# A helical minibinder against a DUF3828 protein from Tsuneonella

The binder covers a surface of the Tsuneonella DUF3828 domain-containing protein that is made mostly of loops, with acidic side chains, exposed backbone and a few aromatic rings. The starting design has 63 residues in two helices. Its first helix lies along these loops, while the end of the second reaches one edge of the site.

Target: MIRALIIAASLSLAALPTAAMTADKRPAVQAALALYDGYRGNGNVTAADWELPVFSADLTRIIAAWMAKNEAGDVTELSDFGWFCECQDWDQQGFKVKPLSVKQNGDHATIRMRVRAGWGTSVEQNLVMVREDGRWLLDDMTTPSMPTGLRAALHEAMSD

Starting binder: MSERLERLVRYLLYELRRARHAFINQLRRLGPNATEEEIEEAVREFIEEVEEVLPEFERKASR

The two are predicted to dock like this:
């Protein structure tokens, strides 16, 4: 009995170091990085950023209201650029994104990201991530083009 | 040109760039050994995407 327990413990230890070396263990950071997947490497930006299933329930509701007005032609603000790239065009092969800092408290995380869409300088973006039903989702973002945040920008666009 | 119309033009250009990137990425994934049929299908898909954008722009612009 003692010998069997030792063998089982040894197998568990051998597996752990391999798992720890292969993955970033911060799920909020991984979800934030995934926002940019379409702009990099073999990714595709066939859906607009606002169509991606990456937003919190509350932000999804706000975006849906904006999308309805945009589809009707009543609101044009914010439909003329990619939100995550903060651009109209990008360098697919040279696109870079890097988390600079992460502050997490329970189901809430604030992530500062450096984004380089290509041919120029990097910009910094601040992402607010929330965990809902086991998924980390974008709840707000602050960028140079949306200095008050995406939530505030959407509300302002719809008030016109 | 009005501010609204300028944004609609920028919207059009952004949509076309997304279509262009998708097309270039598809050609790159097909690689140098792509068949004529595969290339023709990629071109057809690109043209279809572009053709969908223009009526949407015109509808919004005529509002």
């Amino acid at each position: 009995m003692i010998r069997a327990l030792i063998i089982a413990a040894s197998l568990s230890l051998a597996a752990l170091p391999t798992a720890a070396m292969t993955a970033d263990k911060r799920p909020a950071v991984q979800a934030a990085l995934a926002l940019y997947d379409g702009y990099r490497g073999n990714g595709n930006v066939t859906a607009a950023d606002w169509e991606l299933p990456v937003f919190s329930a509350d932000l999804t509701r706000i975006i849906a209201a904006w999308m309805a007005k945009n589809e009707a032609g009543d609101v044009t603000e914010l439909s003329d650029f990619g939100w995550f790239c903060e651009c109209q065009d990008w360098d697919q092969q040279g696109f870079k994104v890097k988390p600079l800092s992460v502050k997490q408290n329970g189901d809430h995380a604030t992530i500062r990201m450096r984004v380089r869409a290509g041919w120029g300088t990097s910009v910094e973006q601040n992402l607010v991530m929330v965990r809902e039903d086991g998924r980390w989702l974008l709840d707000d973002m602050t960028t140079p083009s949306m200095p008050t945040g995406l939530r505030a920008a959407l509300h302002e666009a719809m008030s016109d | 040109m009005s501010e609204r119309l300028e944004r609609l033009v920028r919207y059009l250009l952004y949509e076309l760039r997304r279509a262009r990137h998708a097309f270039i990425n598809q050609l790159r994934r097909l690689g140098p050994n792509a068949t004529e049929e595969e290339i023709e299908e990629a071109v057809r898909e690109f043209i279809e995407e572009v053709e969908e954008v223009l009526p949407e722009f015109e509808r919004k612009a005529s509002r």

All structures and effects on binding here come from prediction, and none from measurement. Each variant is compared with the reference, the best design up to that point.

## K60->N

With K60->N, the binder is predicted to bind far worse. Its K60, late in the second helix, hydrogen-bonds to the target's N70, including the backbone, and rests against E71 and G73. The variant cannot be placed reliably on the target. Asparagine may lack the reach, or the positive charge, that this acidic edge favors.

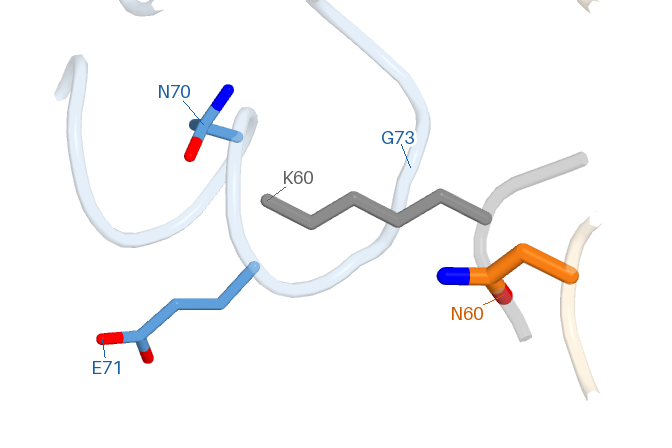
K60->N near the target's N70, E71 and G73, with the old side chain gray, the new one orange and target residues blue. These views use one predicted model apiece and draw its polar contacts as dashes; the text follows the consensus of the predictions, so the two can differ.

## R63->N

R63->N leaves predicted binding about the same. The binder's terminal arginine touches the target's G73 and forms a salt bridge with D74. Asparagine hydrogen-bonds instead to D74 and the backbone of A72 and G73, while binder K60 loses its bond to the N70 backbone. The exchange seems roughly even, and arginine stays.

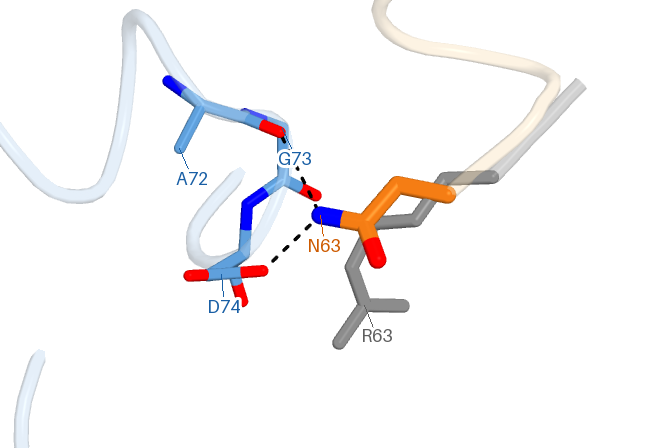
R63->N beside the target's A72, G73 and D74.

## E49->L

The E49->L variant is predicted to bind better and becomes the reference. Neither side chain at this second-helix position makes lasting contact with the target, so contacts do not explain the gain. Leucine might steady the helix, or losing a negative charge might help near an acidic surface.

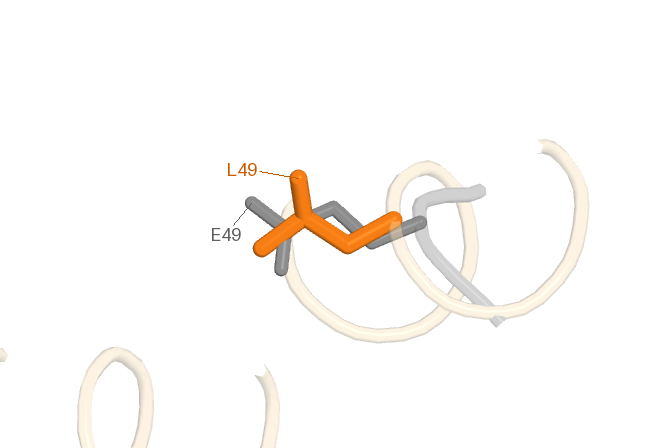
E49->L, with no target residue close enough to draw.

## E15->K

Reversing a first-helix charge with E15->K makes little difference to predicted binding. Glutamate only grazes the target's W50, and lysine finds no steady partner. Elsewhere, binder R29 and K60 pick up contacts, while R4 and L8 leave the target's T76 and R10 loses its hydrogen bond to Q88. The substitution is dropped.

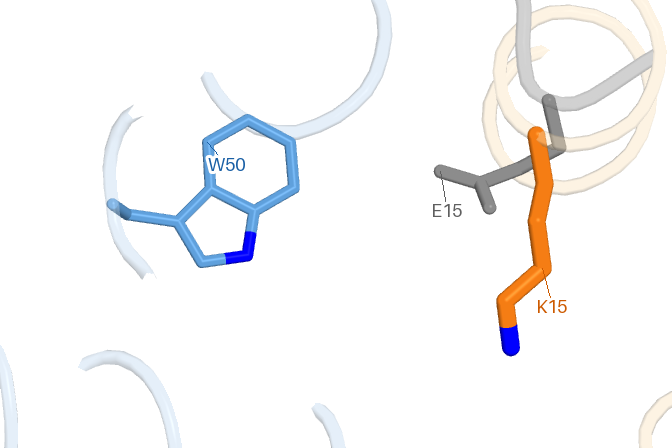
E15->K near the target's W50.

## A22->S

A22->S is predicted to bind about as well as the reference. The binder's alanine sits at the fringe of the target's N44 and T46, and serine adds a hydrogen bond to the T46 backbone. That bond may merely repay the cost of taking a hydroxyl out of water, and alanine is retained.

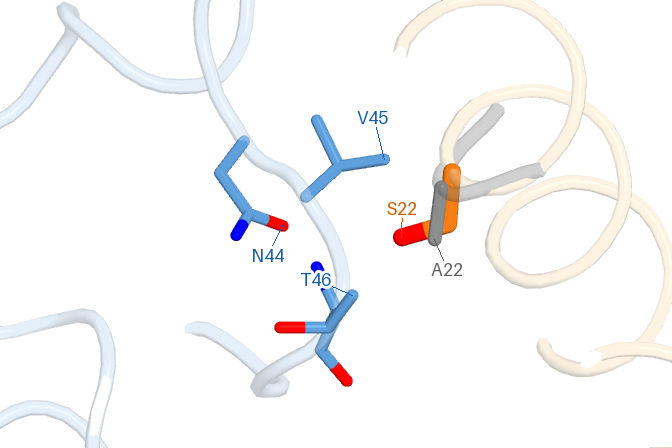
A22->S by the target's N44, V45 and T46, with the old binder laid onto the new pose.

## R10->F

The model predicts far worse binding for R10->F. Binder R10 lies against the target's D80 and Q88, with a salt bridge to the former and a backbone hydrogen bond to the latter. Phenylalanine only touches D80, and binder R17 also loses its salt bridge to D89. An uncharged ring is probably a poor partner for the D80 carboxylate.

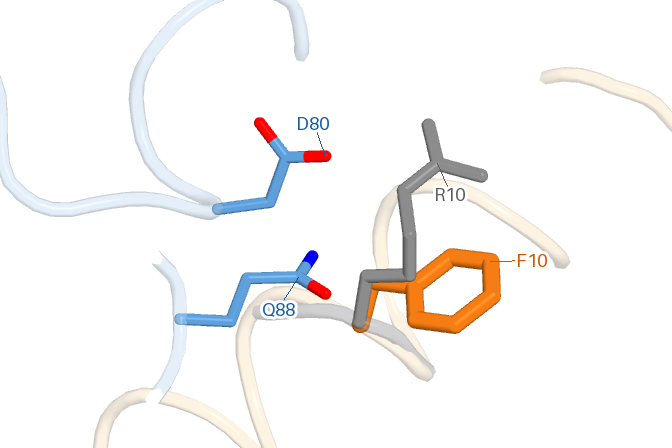
R10->F beside the target's D80 and Q88.

## Y14->W

Predicted binding holds level with Y14->W. The binder's tyrosine, midway along the first helix, nestles among the target's W50, D80, F81, G82 and Q88. Tryptophan gives up W50, keeps the others and reaches Y39 and W90. The hollow apparently accepts a larger ring without rewarding it, so tyrosine remains.

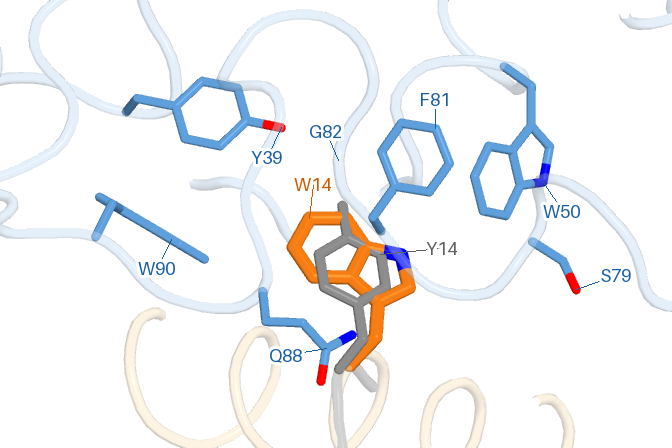
Y14->W among the target's Y39, W50, F81, G82, Q88 and W90.

## R18->L

R18->L is predicted to bind worse. Binder R18 lies along the target's V45, A48 and W90 and hydrogen-bonds to the backbone of V45 and T46. Leucine keeps only the W90 contact. It can mimic part of arginine's hydrocarbon stem but offers nothing to backbone carbonyls, which likely explains the decline.

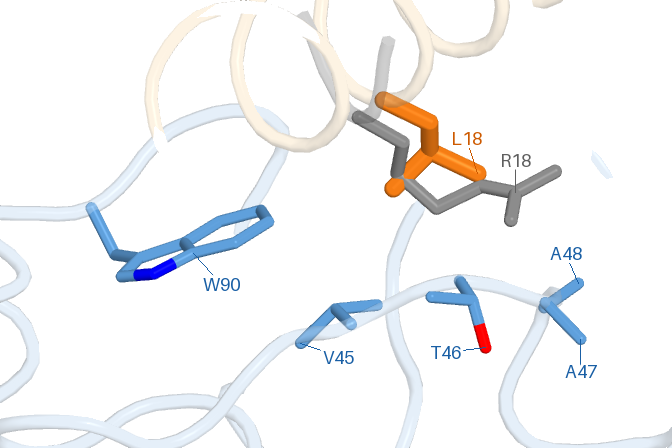
R18->L next to the target's V45, T46, A48 and W90.

## H21->V

For H21->V, the prediction is far worse binding. The binder's histidine rests against the target's W90 and hydrogen-bonds to both D89 and the W90 backbone. With valine, the model finds no dependable arrangement of the complex. A short, branched, nonpolar side chain presumably replaces neither the flat ring nor its polar nitrogens.

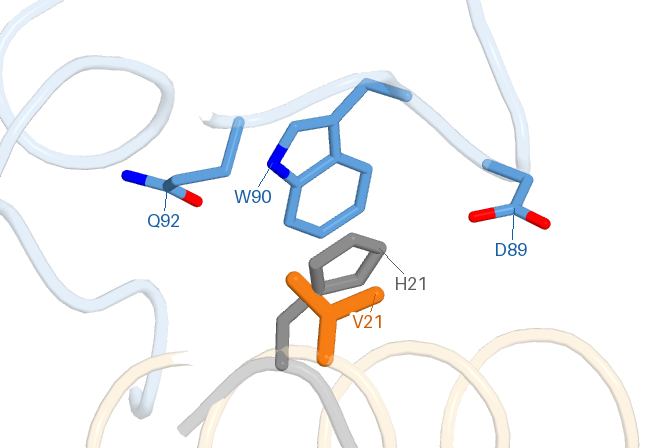
H21->V near the target's D89, W90 and Q92.

## Y14->I

Y14->I is predicted to bind far worse. The reference tyrosine spans the hollow between the target's W50, F81 and Q88, whereas the isoleucine variant has no trustworthy pose from which to read contacts. Since tryptophan is tolerated, the site seems to need a broad ring, and hydrophobicity alone falls short.

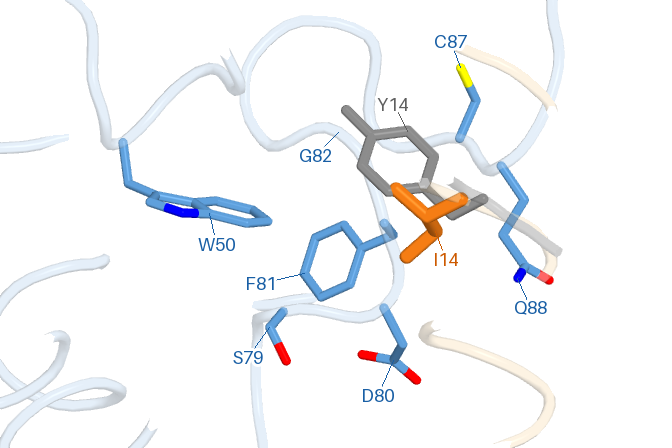
Y14->I near the target's W50, D80, F81, G82 and Q88, with the variant laid onto the earlier design's pose.

## R10->Y

Binding is expected to be far worse with R10->Y. Tyrosine stays against the target's D80 and Q88, but the salt bridge and the backbone hydrogen bond disappear, as does the bond from binder H21 to the W90 backbone. Filling the space, even with a hydroxyl-bearing ring, does not appear to make up for arginine's charge.

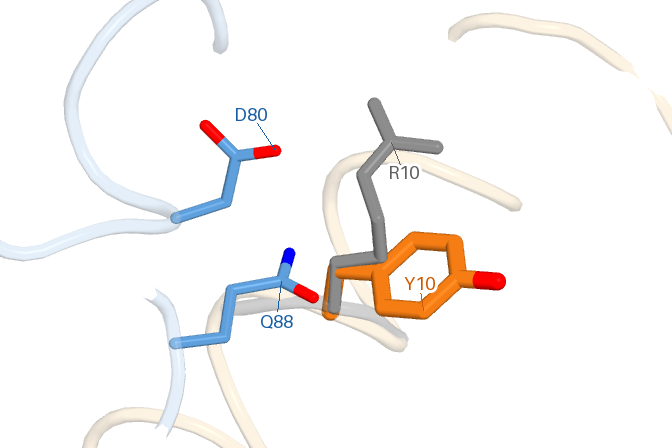
R10->Y against the target's D80 and Q88.

## R10->H

The R10->H variant is predicted to bind worse. Histidine touches the target's D80 without a salt bridge and loses Q88. Its penalty is milder than that of the larger rings, perhaps because it is smaller and more polar. The lost ion pair is common to all three replacements and is a plausible shared cause.

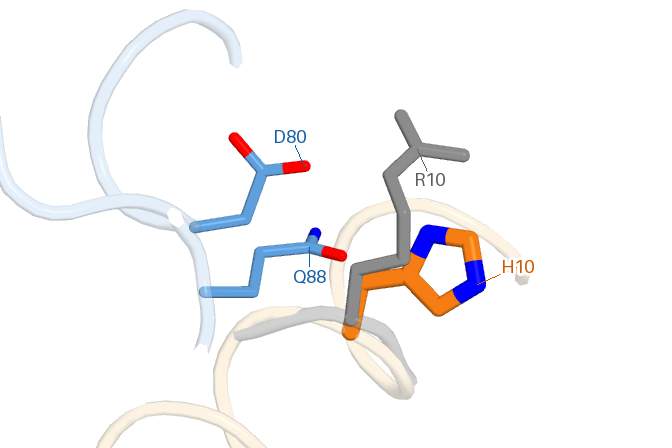
R10->H alongside the target's D80 and Q88.

## E56->Q

E56->Q has no clear effect on predicted binding. Binder E56, in the second helix, sits near the like-charged target residue E71. Glutamine removes that pairing but forms no steady contact of its own. Any repulsion was probably weak, and glutamate stays.

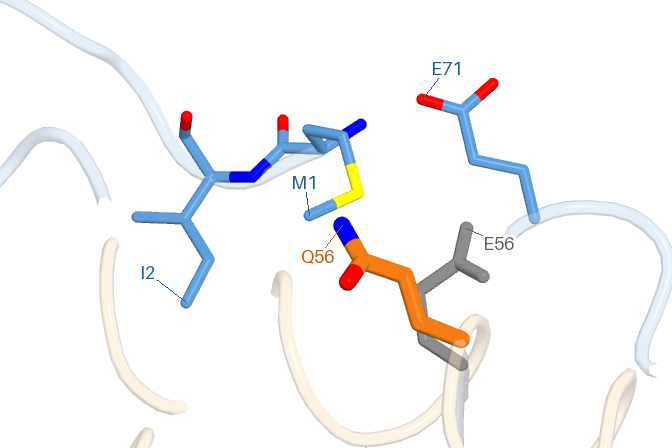
E56->Q with the target's M1, I2 and E71.

## Y14->A

Y14->A gives a binder that is predicted to bind far worse. A methyl group replaces the ring that meets the target's W50, F81, G82 and Q88, and the binder's placement becomes uncertain. Together with the isoleucine and tryptophan results, this suggests that a large aromatic side chain here anchors the helix.

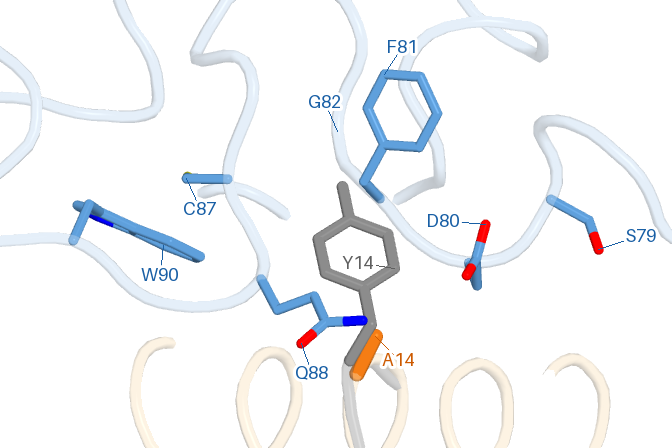
Y14->A near the target's D80, F81, G82, Q88 and W90.

## R17->N

With R17->N, the design is predicted to bind better, and it becomes the reference, still carrying L49. Binder R17 lies against the target's Q88 and forms a salt bridge with D89. Asparagine gives up that bridge, stays beside D89 and hydrogen-bonds to the Q88 backbone.

The neighbors adjust too. Binder R7 reaches the target's D80, L13 meets Q88, and Y14 hydrogen-bonds to Y39. Meanwhile, Y11 and Y14 leave D80, and R10 loses its backbone bond to Q88. The shorter side chain may let the helix settle more favorably against the loop.

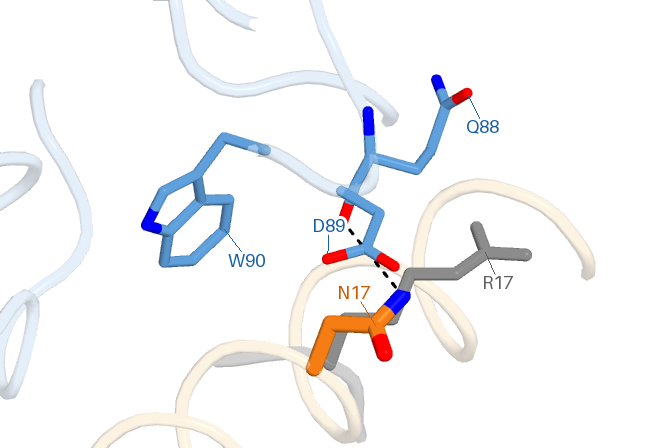
R17->N beside the target's Q88, D89 and W90.

## E41->A

Predicted binding is essentially unchanged by E41->A. Neither glutamate nor alanine at this second-helix position holds any contact with the target, and the substitution is not kept. Removing an acid away from the interface thus brings no automatic benefit, which weakens a simple net-charge explanation for E49->L.

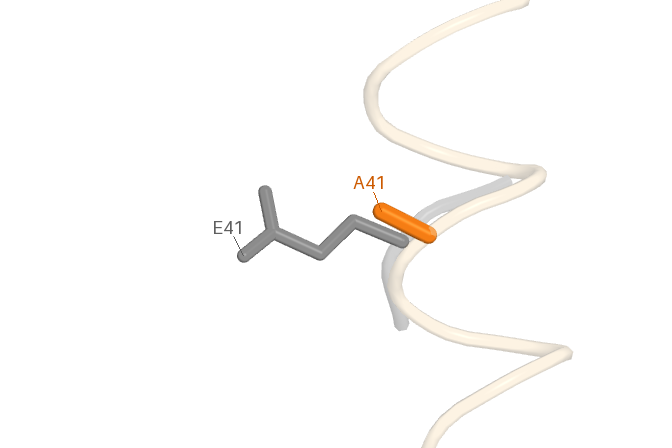
E41->A, with no target residue near enough to show.

## The resulting design

The best design carries E49->L + R17->N. It is predicted to bind far better than the starting design, and its interface is modelled with confidence.

Final binder: MSERLERLVRYLLYELNRARHAFINQLRRLGPNATEEEIEEAVREFIELVEEVLPEFERKASR

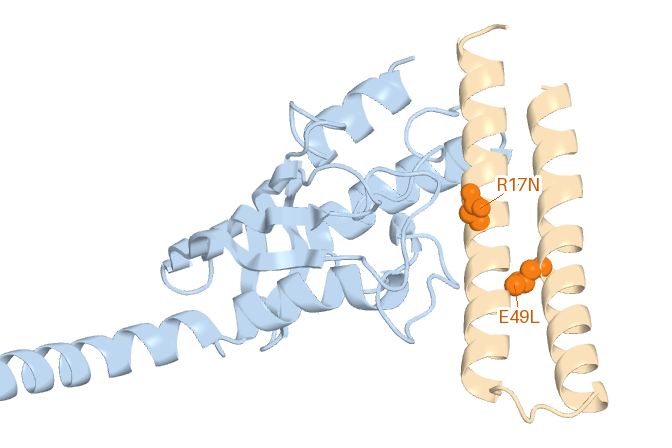
The whole final complex, with the target pale blue, the binder pale orange and the side chains changed by E49->L + R17->N as orange spheres.

## What this target wants from a binder

The predictions favor a first helix built around a large aromatic at binder position 14, either tyrosine or tryptophan, in the hollow by the target's F81, G82 and Q88. Around it, they favor arginine at 10 for the target's D80, arginine at 18 for the V45 and T46 backbone, and histidine at 21 for D89 and W90. At 17, a short amide that bonds to the Q88 backbone is preferred to arginine, and in the final model binder R20 supplies a salt bridge to D89.

On the second helix, lysine is favored at 60, facing the target's N70 and E71, as is leucine at 49, for reasons the contacts leave open. Binder R4 and R7 near the target's T76, and N25, R28 and R29 along its G41 to N44 loop, extend the modelled interface but are untested.

The substitutions to avoid, by these predictions, are rings at binder position 10, small or branched aliphatic side chains at 14, leucine at 18, valine at 21 and asparagine at 60. The changes tried at 15, 22, 41, 56 and 63 are tolerated but offer no predicted gain, even where they add a hydrogen bond or remove a like-charge pair.